# Side-chain preferences of a nanobody against a BrnT family toxin

A lone tryptophan, set on a β-strand, marks the site on the BrnT family toxin targeted here. The binder is a nanobody (VHH) whose starting design rests several side chains against this ring.

Target sequence: MIVFDPDKDAANIAKHGVSLSRAGDMQMDEALIEVDDRFDYGEPRWIAYGELDERLHVLAFTLRGGSVRAISLRKANDREQRYVEDQRRVGSADRALSRRR

Starting nanobody: QVQLQESGGGLVQPGGSLRLSCAASGFSSTPGITSWVRQAPGEGREWVSSIITDESSTYYADSVKGRFTIARDNVKNTLYLLMDSLKSDDTAVYYCARFDFKDFYESWGQGTQVTVSS

Folding the sequences together gives this model.
Amino acid sequence: MIVFDPDKDAANIAKHGVSLSRAGDMQMDEALIEVDDRFDYGEPRWIAYGELDERLHVLAFTLRGGSVRAISLRKANDREQRYVEDQRRVGSADRALSRRR
Amino acid sequence: QVQLQESGGGLVQPGGSLRLSCAASGFSSTPGITSWVRQAPGEGREWVSSIITDESSTYYADSVKGRFTIARDNVKNTLYLLMDSLKSDDTAVYYCARFDFKDFYESWGQGTQVTVSS
Repeated sequence: MIVFDPDKDAANIAKHGVSLSRAGDMQMDEALIEVDDRFDYGEPRWIAYGELDERLHVLAFTLRGGSVRAISLRKANDREQRYVEDQRRVGSADRALSRRR
Repeated sequence: QVQLQESGGGLVQPGGSLRLSCAASGFSSTPGITSWVRQAPGEGREWVSSIITDESSTYYADSVKGRFTIARDNVKNTLYLLMDSLKSDDTAVYYCARFDFKDFYESWGQGTQVTVSS
């Protein structure tokens, strides 16, 4: 279940042209997932790089008691697209190696 | 759907150690986040530690860094929380939770009680 703060959603639409409600449409099972080290909140913040509307997007979220709380959502820039492509090549090799052990 | 069962809780003196276990059944090959979350009497749930299943990347709340270690046994598909230097503030029910990215589903165990008392 996806939840979000209405005030943050309004800000996200104004800044990025995308509603946080679209987080549930991201292809998360193929997303690159990382932690956001800027953790001043007593819980981890997660970053997902995943496809939405055939375009790579960046979702910031937290997990709160069985819900995904969307914080921000935007299209990835060119640098982030290259970063994700590079990490997926490394990550796929590492996952295959880990499963083979 | 993953099913989770915690064990290893008990009564321990301050400064002591415990190892919690979370046995998982119903394997999933999708990416996910597995976490330990605790709840003290009369308090909300507090995140303790997480591991990303396929990457072995580990993360800890500031309150437990250096004292707790999350680890996974890939053969047994079991998650552990090794707790050292326990304090009375660590007294809580400890839950194991797994968030599966494939269907936005989070499974929870029933919890195991840890009591640190002198």

Numbering is sequential along each chain and follows no antibody scheme. All structures and effects on binding are computed rather than measured, reflecting how a structure predictor judges the interface.

At the start, the target's Trp46 meets binder Ile33 in CDR1 and Ser50, Ile52 and Tyr59 in CDR2. The binder's CDR3 places Phe99, Phe101 and Phe104 on a nonpolar surface that includes target Ile2, Met28, Leu63 and Val68. Each candidate is made from, and compared with, the best design so far, called the baseline. All mutations are in the binder.

## Glu106Leu

Glu106Leu, in CDR3, is expected to enhance affinity. The glutamate only grazes target Gly66 and Ser67, whereas leucine packs against both, and binder Phe99 gains contact with target Met28. A nonpolar side chain probably settles here more readily than a carboxylate, which is costly to remove from water. The mutation enters the baseline.

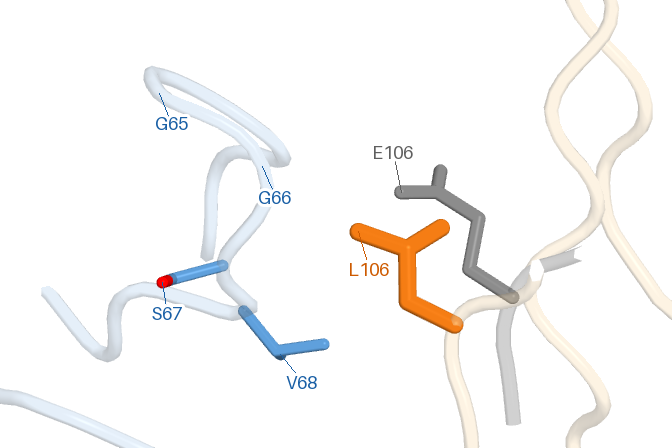
Glu106Leu beside target Gly66, Ser67 and Val68, with the old side chain in gray, the new one in orange and target residues in blue. The close-ups each come from a single predicted structure, whose polar contacts are dashed; some don't hold up in repeat predictions, and the text doesn't count them.

## Ile52Glu

With Ile52Glu in CDR2, the modelled interaction gets much weaker. Isoleucine lies against target Trp46, while the glutamate candidate cannot be placed reliably. Trading hydrocarbon for charge beside the indole ring is the likely cause, and Ile52 stays.

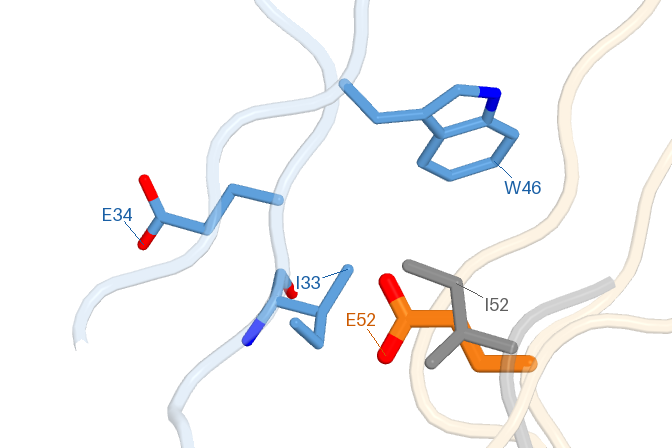
Ile52Glu, laid onto the earlier design's pose, near target Ile33, Glu34 and Trp46.

## Ser50Leu

Ser50Leu, also in CDR2, is expected to reduce affinity sharply. Serine touches target Trp46, and no dependable binding mode emerges with leucine. Although leucine generally suits an aromatic neighbor, there may be too little room for it here. The baseline keeps serine.

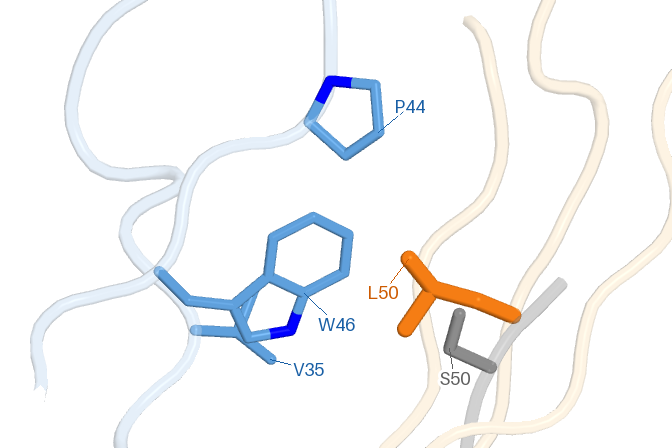
Ser50Leu with target Val35, Pro44 and Trp46.

## Ile33Asp and Phe101His

Pairing Ile33Asp in CDR1 with Phe101His in CDR3 greatly weakens the modelled interaction. In the baseline, binder Ile33 contacts target Trp46, Phe61 and Leu63, and binder Phe101 contacts the target's Met28 and Ile33. The candidate's placement is uncertain. Both mutations bring polarity to nonpolar surfaces, so either could be responsible, and neither is kept.

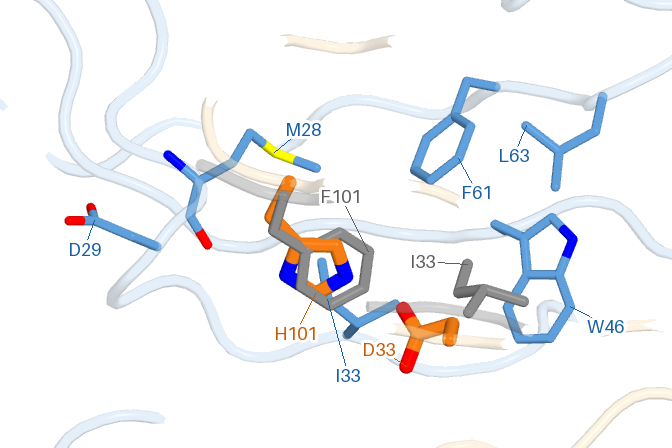
Ile33Asp and Phe101His, laid onto the earlier design's pose, with target Met28, Ile33, Trp46, Phe61 and Leu63.

## Ile33Glu

Ile33Glu is expected to reduce affinity. The isoleucine's packing against target Trp46, Phe61 and Leu63 gives way to a poorly defined complex. These residues offer no countercharge, which plausibly disfavors glutamate. The baseline is unchanged.

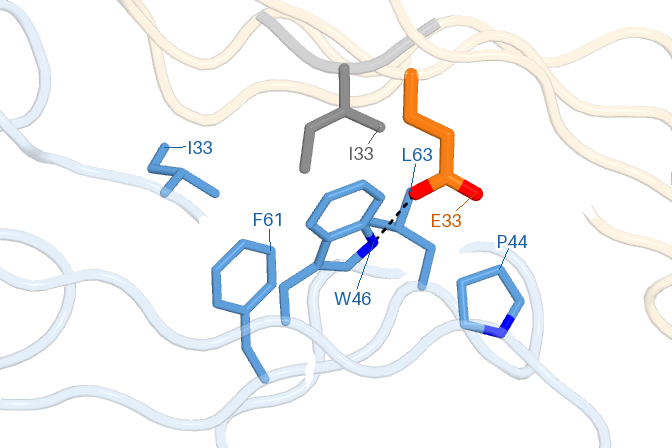
Ile33Glu among target Trp46, Phe61 and Leu63.

## Glu55Ile

Glu55Ile, in CDR2, leaves predicted affinity about the same. Glutamate just brushes target Leu32 and Ile33, and isoleucine makes no consistent contact. The position appears too peripheral for added hydrophobicity to matter, and the mutation is not carried forward.

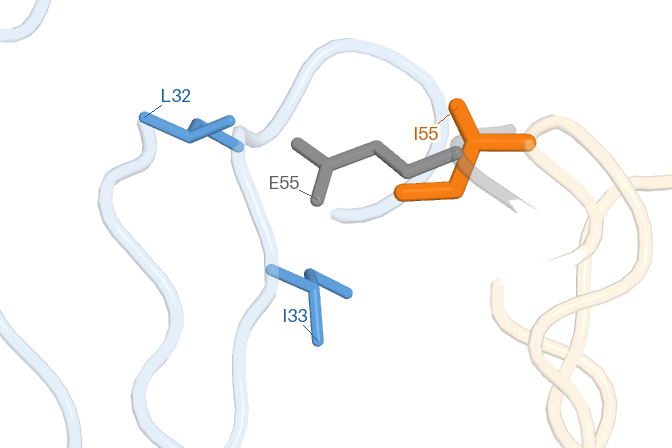
Glu55Ile near target Leu32 and Ile33.

## Phe104Tyr

The modelled interaction is essentially unchanged by Phe104Tyr in CDR3. Tyrosine preserves the ring's packing against target Ile2, Gly24 and Met28 but loses Ala23. It hydrogen-bonds to the backbone of target Met26 and forms a main-chain hydrogen bond with Met1, while binder Phe101 picks up target Asp29. The new bonds may only repay the cost of taking polar groups out of water. Phe104 remains.

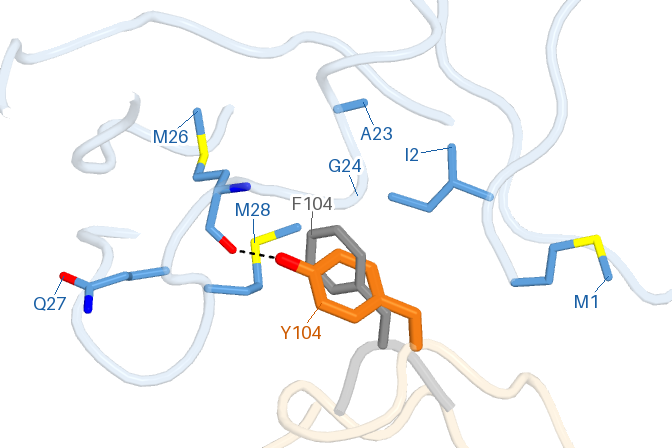
Phe104Tyr with target Met1, Ile2, Ala23, Gly24, Met26 and Met28.

## Phe99Ser and Phe104Asn

Together, Phe99Ser and Phe104Asn are expected to reduce affinity severely. Binder Phe99 covers target Met28, Phe61, Leu63 and Val68, and binder Phe104 covers target Ile2, Ala23, Gly24 and Met28. With small polar residues at both CDR3 positions, the nanobody has no convincing placement. Lost hydrophobic burial is a likely reason, though each mutation's share is unknown. Both are dropped.

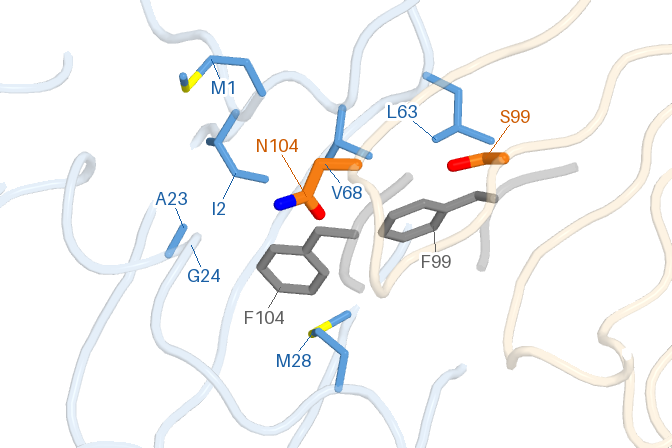
Phe99Ser and Phe104Asn with target Ile2, Gly24, Met28, Leu63 and Val68.

## Ser50Glu

Ser50Glu makes the modelled interaction far weaker. Serine's contact with target Trp46 is again replaced by an unreliable structure. Since both charged glutamate and nonpolar leucine fare badly, their greater size is the simplest shared explanation. Ser50 is retained.

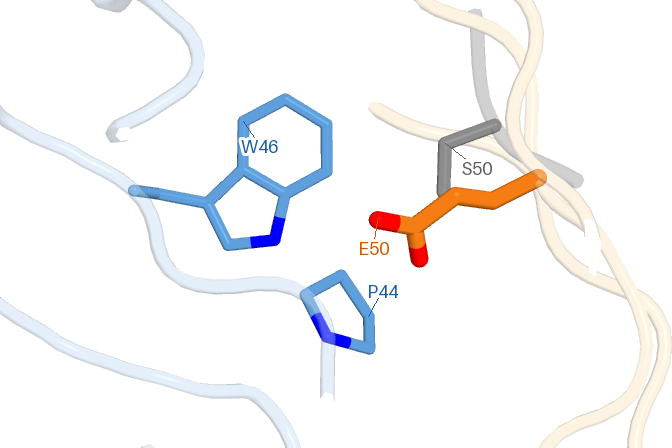
Ser50Glu beside target Pro44 and Trp46.

## Ile33Phe and Phe104Trp

A large loss of affinity is expected from Ile33Phe combined with Phe104Trp. The original residues fit against the target around Trp46 and Met28, respectively, but the new contacts cannot be assigned with confidence. Both replacements are hydrophobic and bulkier, suggesting crowding at one or both positions. The baseline stands.

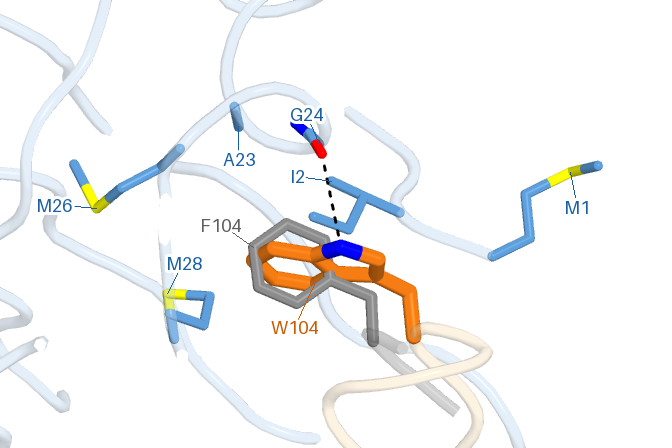
Phe104Trp with target Met1, Ile2, Gly24 and Met28.

## Ile33Tyr

With Ile33Tyr, the modelled interaction gets much weaker. No well-defined arrangement replaces isoleucine's fit against target Trp46, Phe61 and Leu63. The ring may be too large, or its hydroxyl too polar, for a spot that also disfavors glutamate. The candidate is set aside.

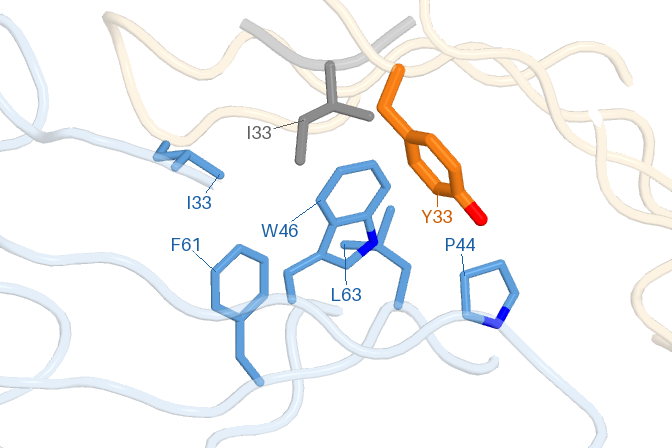
Ile33Tyr among target Trp46, Phe61 and Leu63.

## Leu106Thr

Leu106Thr is expected to reduce affinity. Threonine still touches target Gly66 and hydrogen-bonds to its backbone, but gives up leucine's packing against Ser67. Elsewhere, binder Phe104 gains a main-chain hydrogen bond with target Met1, and binder Phe99 loses target Met28. The polar gains apparently do not make up for the lost packing, so Leu106 stays.

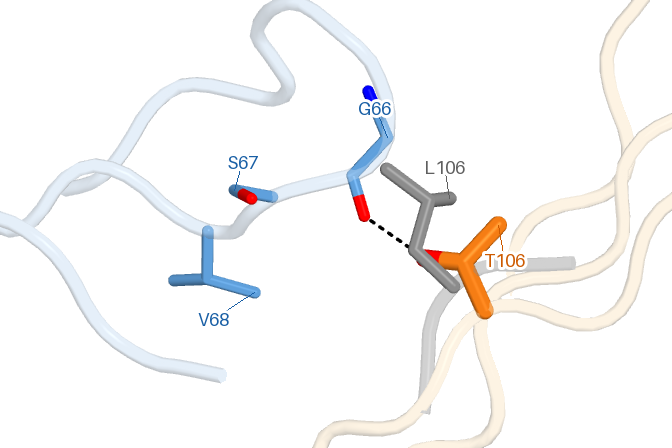
Leu106Thr beside target Gly66, Ser67 and Val68.

## Asp54Arg and Phe99Ile

With Asp54Arg in CDR2 and Phe99Ile in CDR3, the modelled interaction gets stronger. Aspartate has no lasting contact, whereas arginine hydrogen-bonds to the backbone of target loop residues Asp29 and Ala31. Binder Ile99 keeps target Val68 and exchanges Met28, Phe61 and Leu63 for Trp46.

The neighbors adjust as well. Binder Phe104 gains target Phe61 and loses Ala23, binder Leu106 gains target Leu63, and binder Ser50 and Tyr59 leave target Trp46. Arginine's reach, repacking around the smaller isoleucine, or both could explain the gain. Neither mutation is tested alone, and both join the baseline.

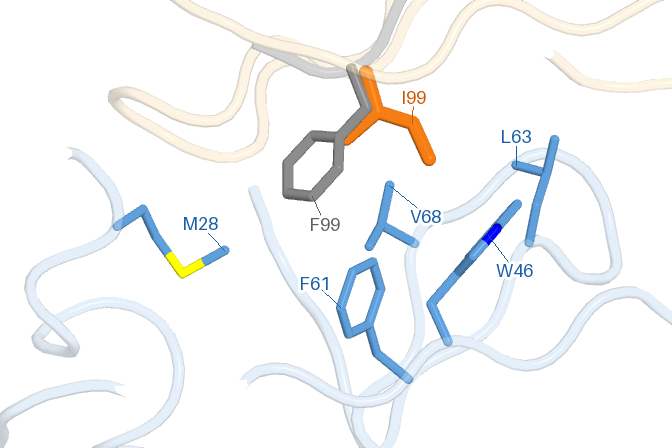
Phe99Ile with target Met28, Trp46, Phe61, Leu63 and Val68.

## Ile33Met and Leu106Ile

The combination of Ile33Met and Leu106Ile is expected to reduce affinity. Methionine keeps target Trp46 but loses Phe61, while binder Ile106 meets target Leu63, Ser67 and Val68 just as leucine does. Binder Ile99 loses target Trp46, and binder Phe104 trades target Gly24 for Val68. The contacts hint at position 33, but this candidate cannot separate the mutations. Neither is adopted.

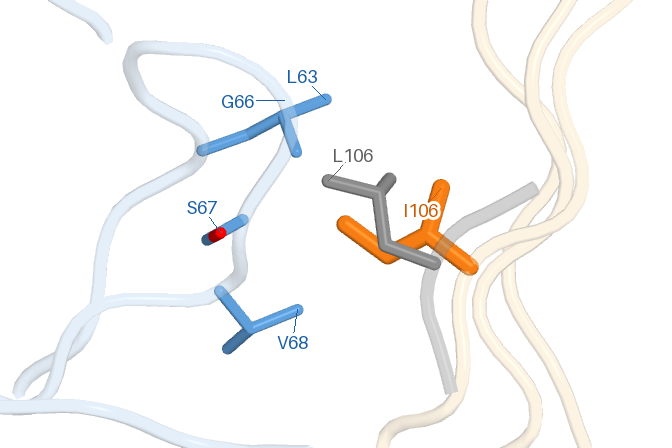
Leu106Ile with target Leu63, Gly66, Ser67 and Val68.

## Ser35Phe and Asp103Asn

Ser35Phe in CDR1, together with Asp103Asn in CDR3, weakens the modelled interaction. Phenylalanine packs against target Leu63, which serine scarcely reaches, and binder residue 103 only skims target Met1 in either form. Binder Ile99 gains target Leu63, but binder Phe104 loses target Phe61. The added ring may disturb neighboring packing, although an effect of removing the charge cannot be excluded. The baseline is kept.

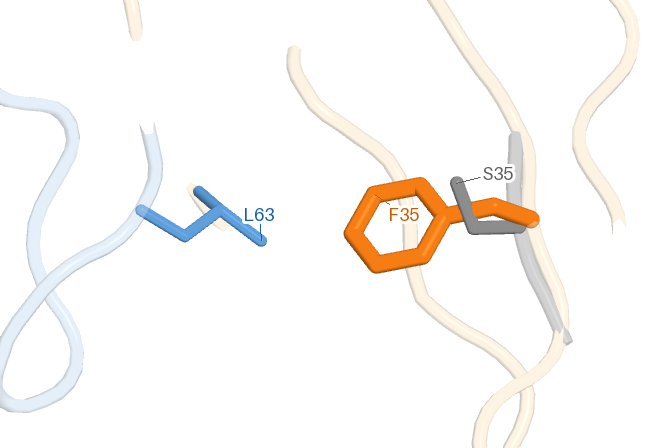
Ser35Phe beside target Leu63, with the old binder laid onto the new pose.

## Ile33Met

On its own, Ile33Met is expected to reduce affinity. Methionine again holds target Trp46 without Phe61. Binder Ile99 loses target Trp46, and binder Phe104 exchanges target Phe61 for Val68. This mutation could therefore account for the earlier loss alongside Leu106Ile. Isoleucine's compact, branched shape seems to matter beyond its hydrophobicity, and it is retained.

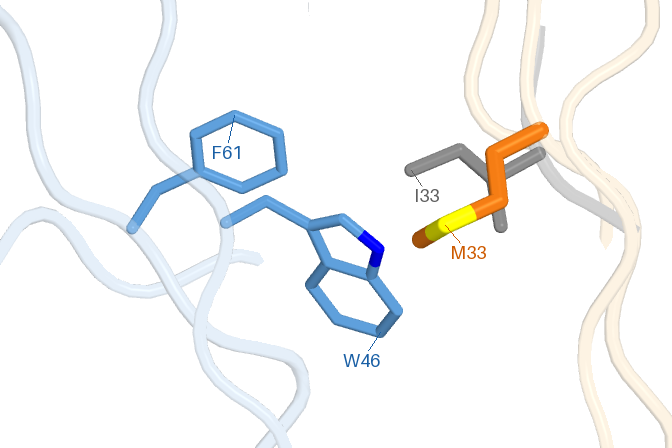
Ile33Met with target Trp46 and Phe61.

## Phe101Leu

Phe101Leu, in CDR3, is expected to enhance affinity greatly. Leucine contacts the same target residues as phenylalanine, namely Met28, Ile33 and Phe61, so the local contacts do not explain the gain. Elsewhere, binder Tyr59 acquires a hydrogen bond to the backbone of target Asp36 and packs against Asp37. The smaller side chain may let the whole nanobody seat more favorably. This candidate becomes the baseline.

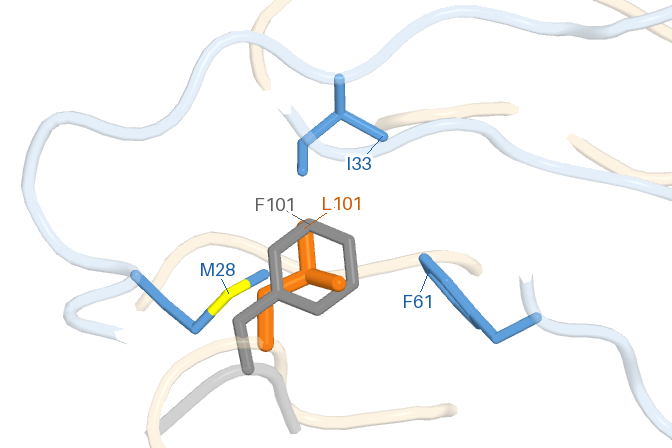
Phe101Leu with target Met28, Ile33 and Phe61.

## Leu106Gly

After Leu106Gly, the modelled interaction is far weaker. Leucine rests on target Leu63, Ser67 and Val68, whereas glycine makes only glancing contact with Leu63, Gly66 and Val68. Binder Tyr59 loses its hydrogen bond to target Asp36 and its packing against Asp37 and Pro44. Binder Ser50 and Tyr59 return to target Trp46, and binder Ile99 gains target Leu63, suggesting that the nanobody shifts without leucine's support. Leu106 is kept.

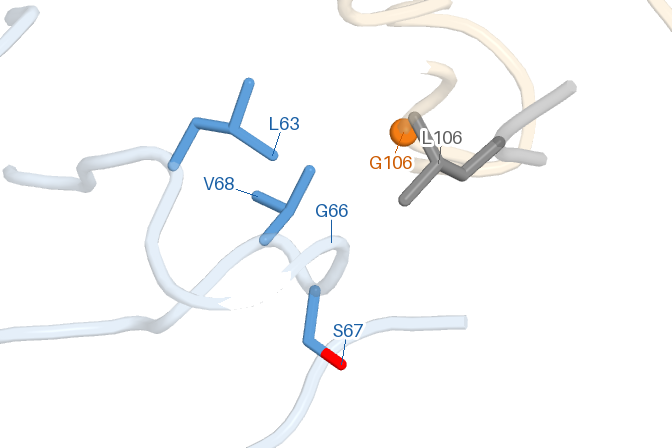
Leu106Gly with target Leu63, Gly66, Ser67 and Val68.

## The resulting design

The best design carries Asp54Arg, Phe99Ile, Phe101Leu and Glu106Leu. Its interface is predicted with confidence, and its modelled interaction is far stronger than that of the starting nanobody.

Final nanobody: QVQLQESGGGLVQPGGSLRLSCAASGFSSTPGITSWVRQAPGEGREWVSSIITRESSTYYADSVKGRFTIARDNVKNTLYLLMDSLKSDDTAVYYCARIDLKDFYLSWGQGTQVTVSS

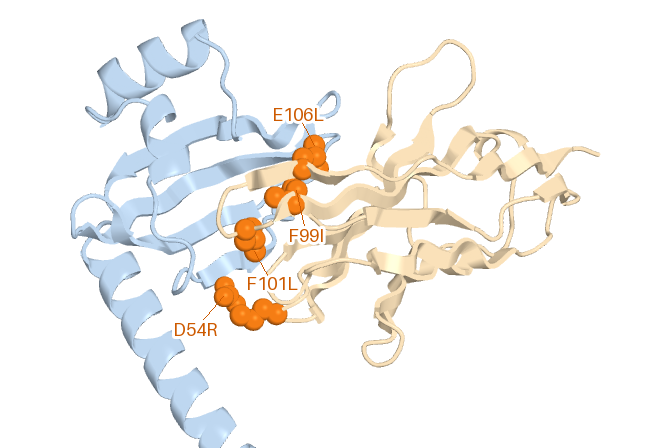
The whole final complex, with the target in pale blue, the binder in pale orange and side chains that differ from the start as orange spheres.

## What the target wants from a binder

The predictions favor closely fitted nonpolar side chains across the target's strands. Binder Ile33, Ile52 and Ile99 surround target Trp46, binder Leu101 covers target Met28, Ile33 and Phe61, and binder Leu106 lies on target Leu63, Ser67 and Val68. Binder Phe104 reaches target Ile2, Gly24, Met28, Leu59 and Phe61, and tyrosine does about as well there in an earlier baseline.

Around this core, the favored design hydrogen-bonds to the target's backbone, with binder Arg54 reaching Ala31, Tyr59 reaching Asp36 and Arg45, and the main chain of Phe104 reaching Met1. Arg54 and Ile99 are supported only as a pair, and extra hydrogen bonds do not by themselves ensure higher predicted affinity.

Size and shape matter alongside hydrophobicity. In the binder, the predictions favor a small serine at 50, isoleucine at 33, leucine over phenylalanine at 101, and a substantial aliphatic side chain at 106. They disfavor glutamate at 33, 50 or 52, tyrosine or methionine at 33, leucine at 50, and trimming Leu106 to threonine or glycine.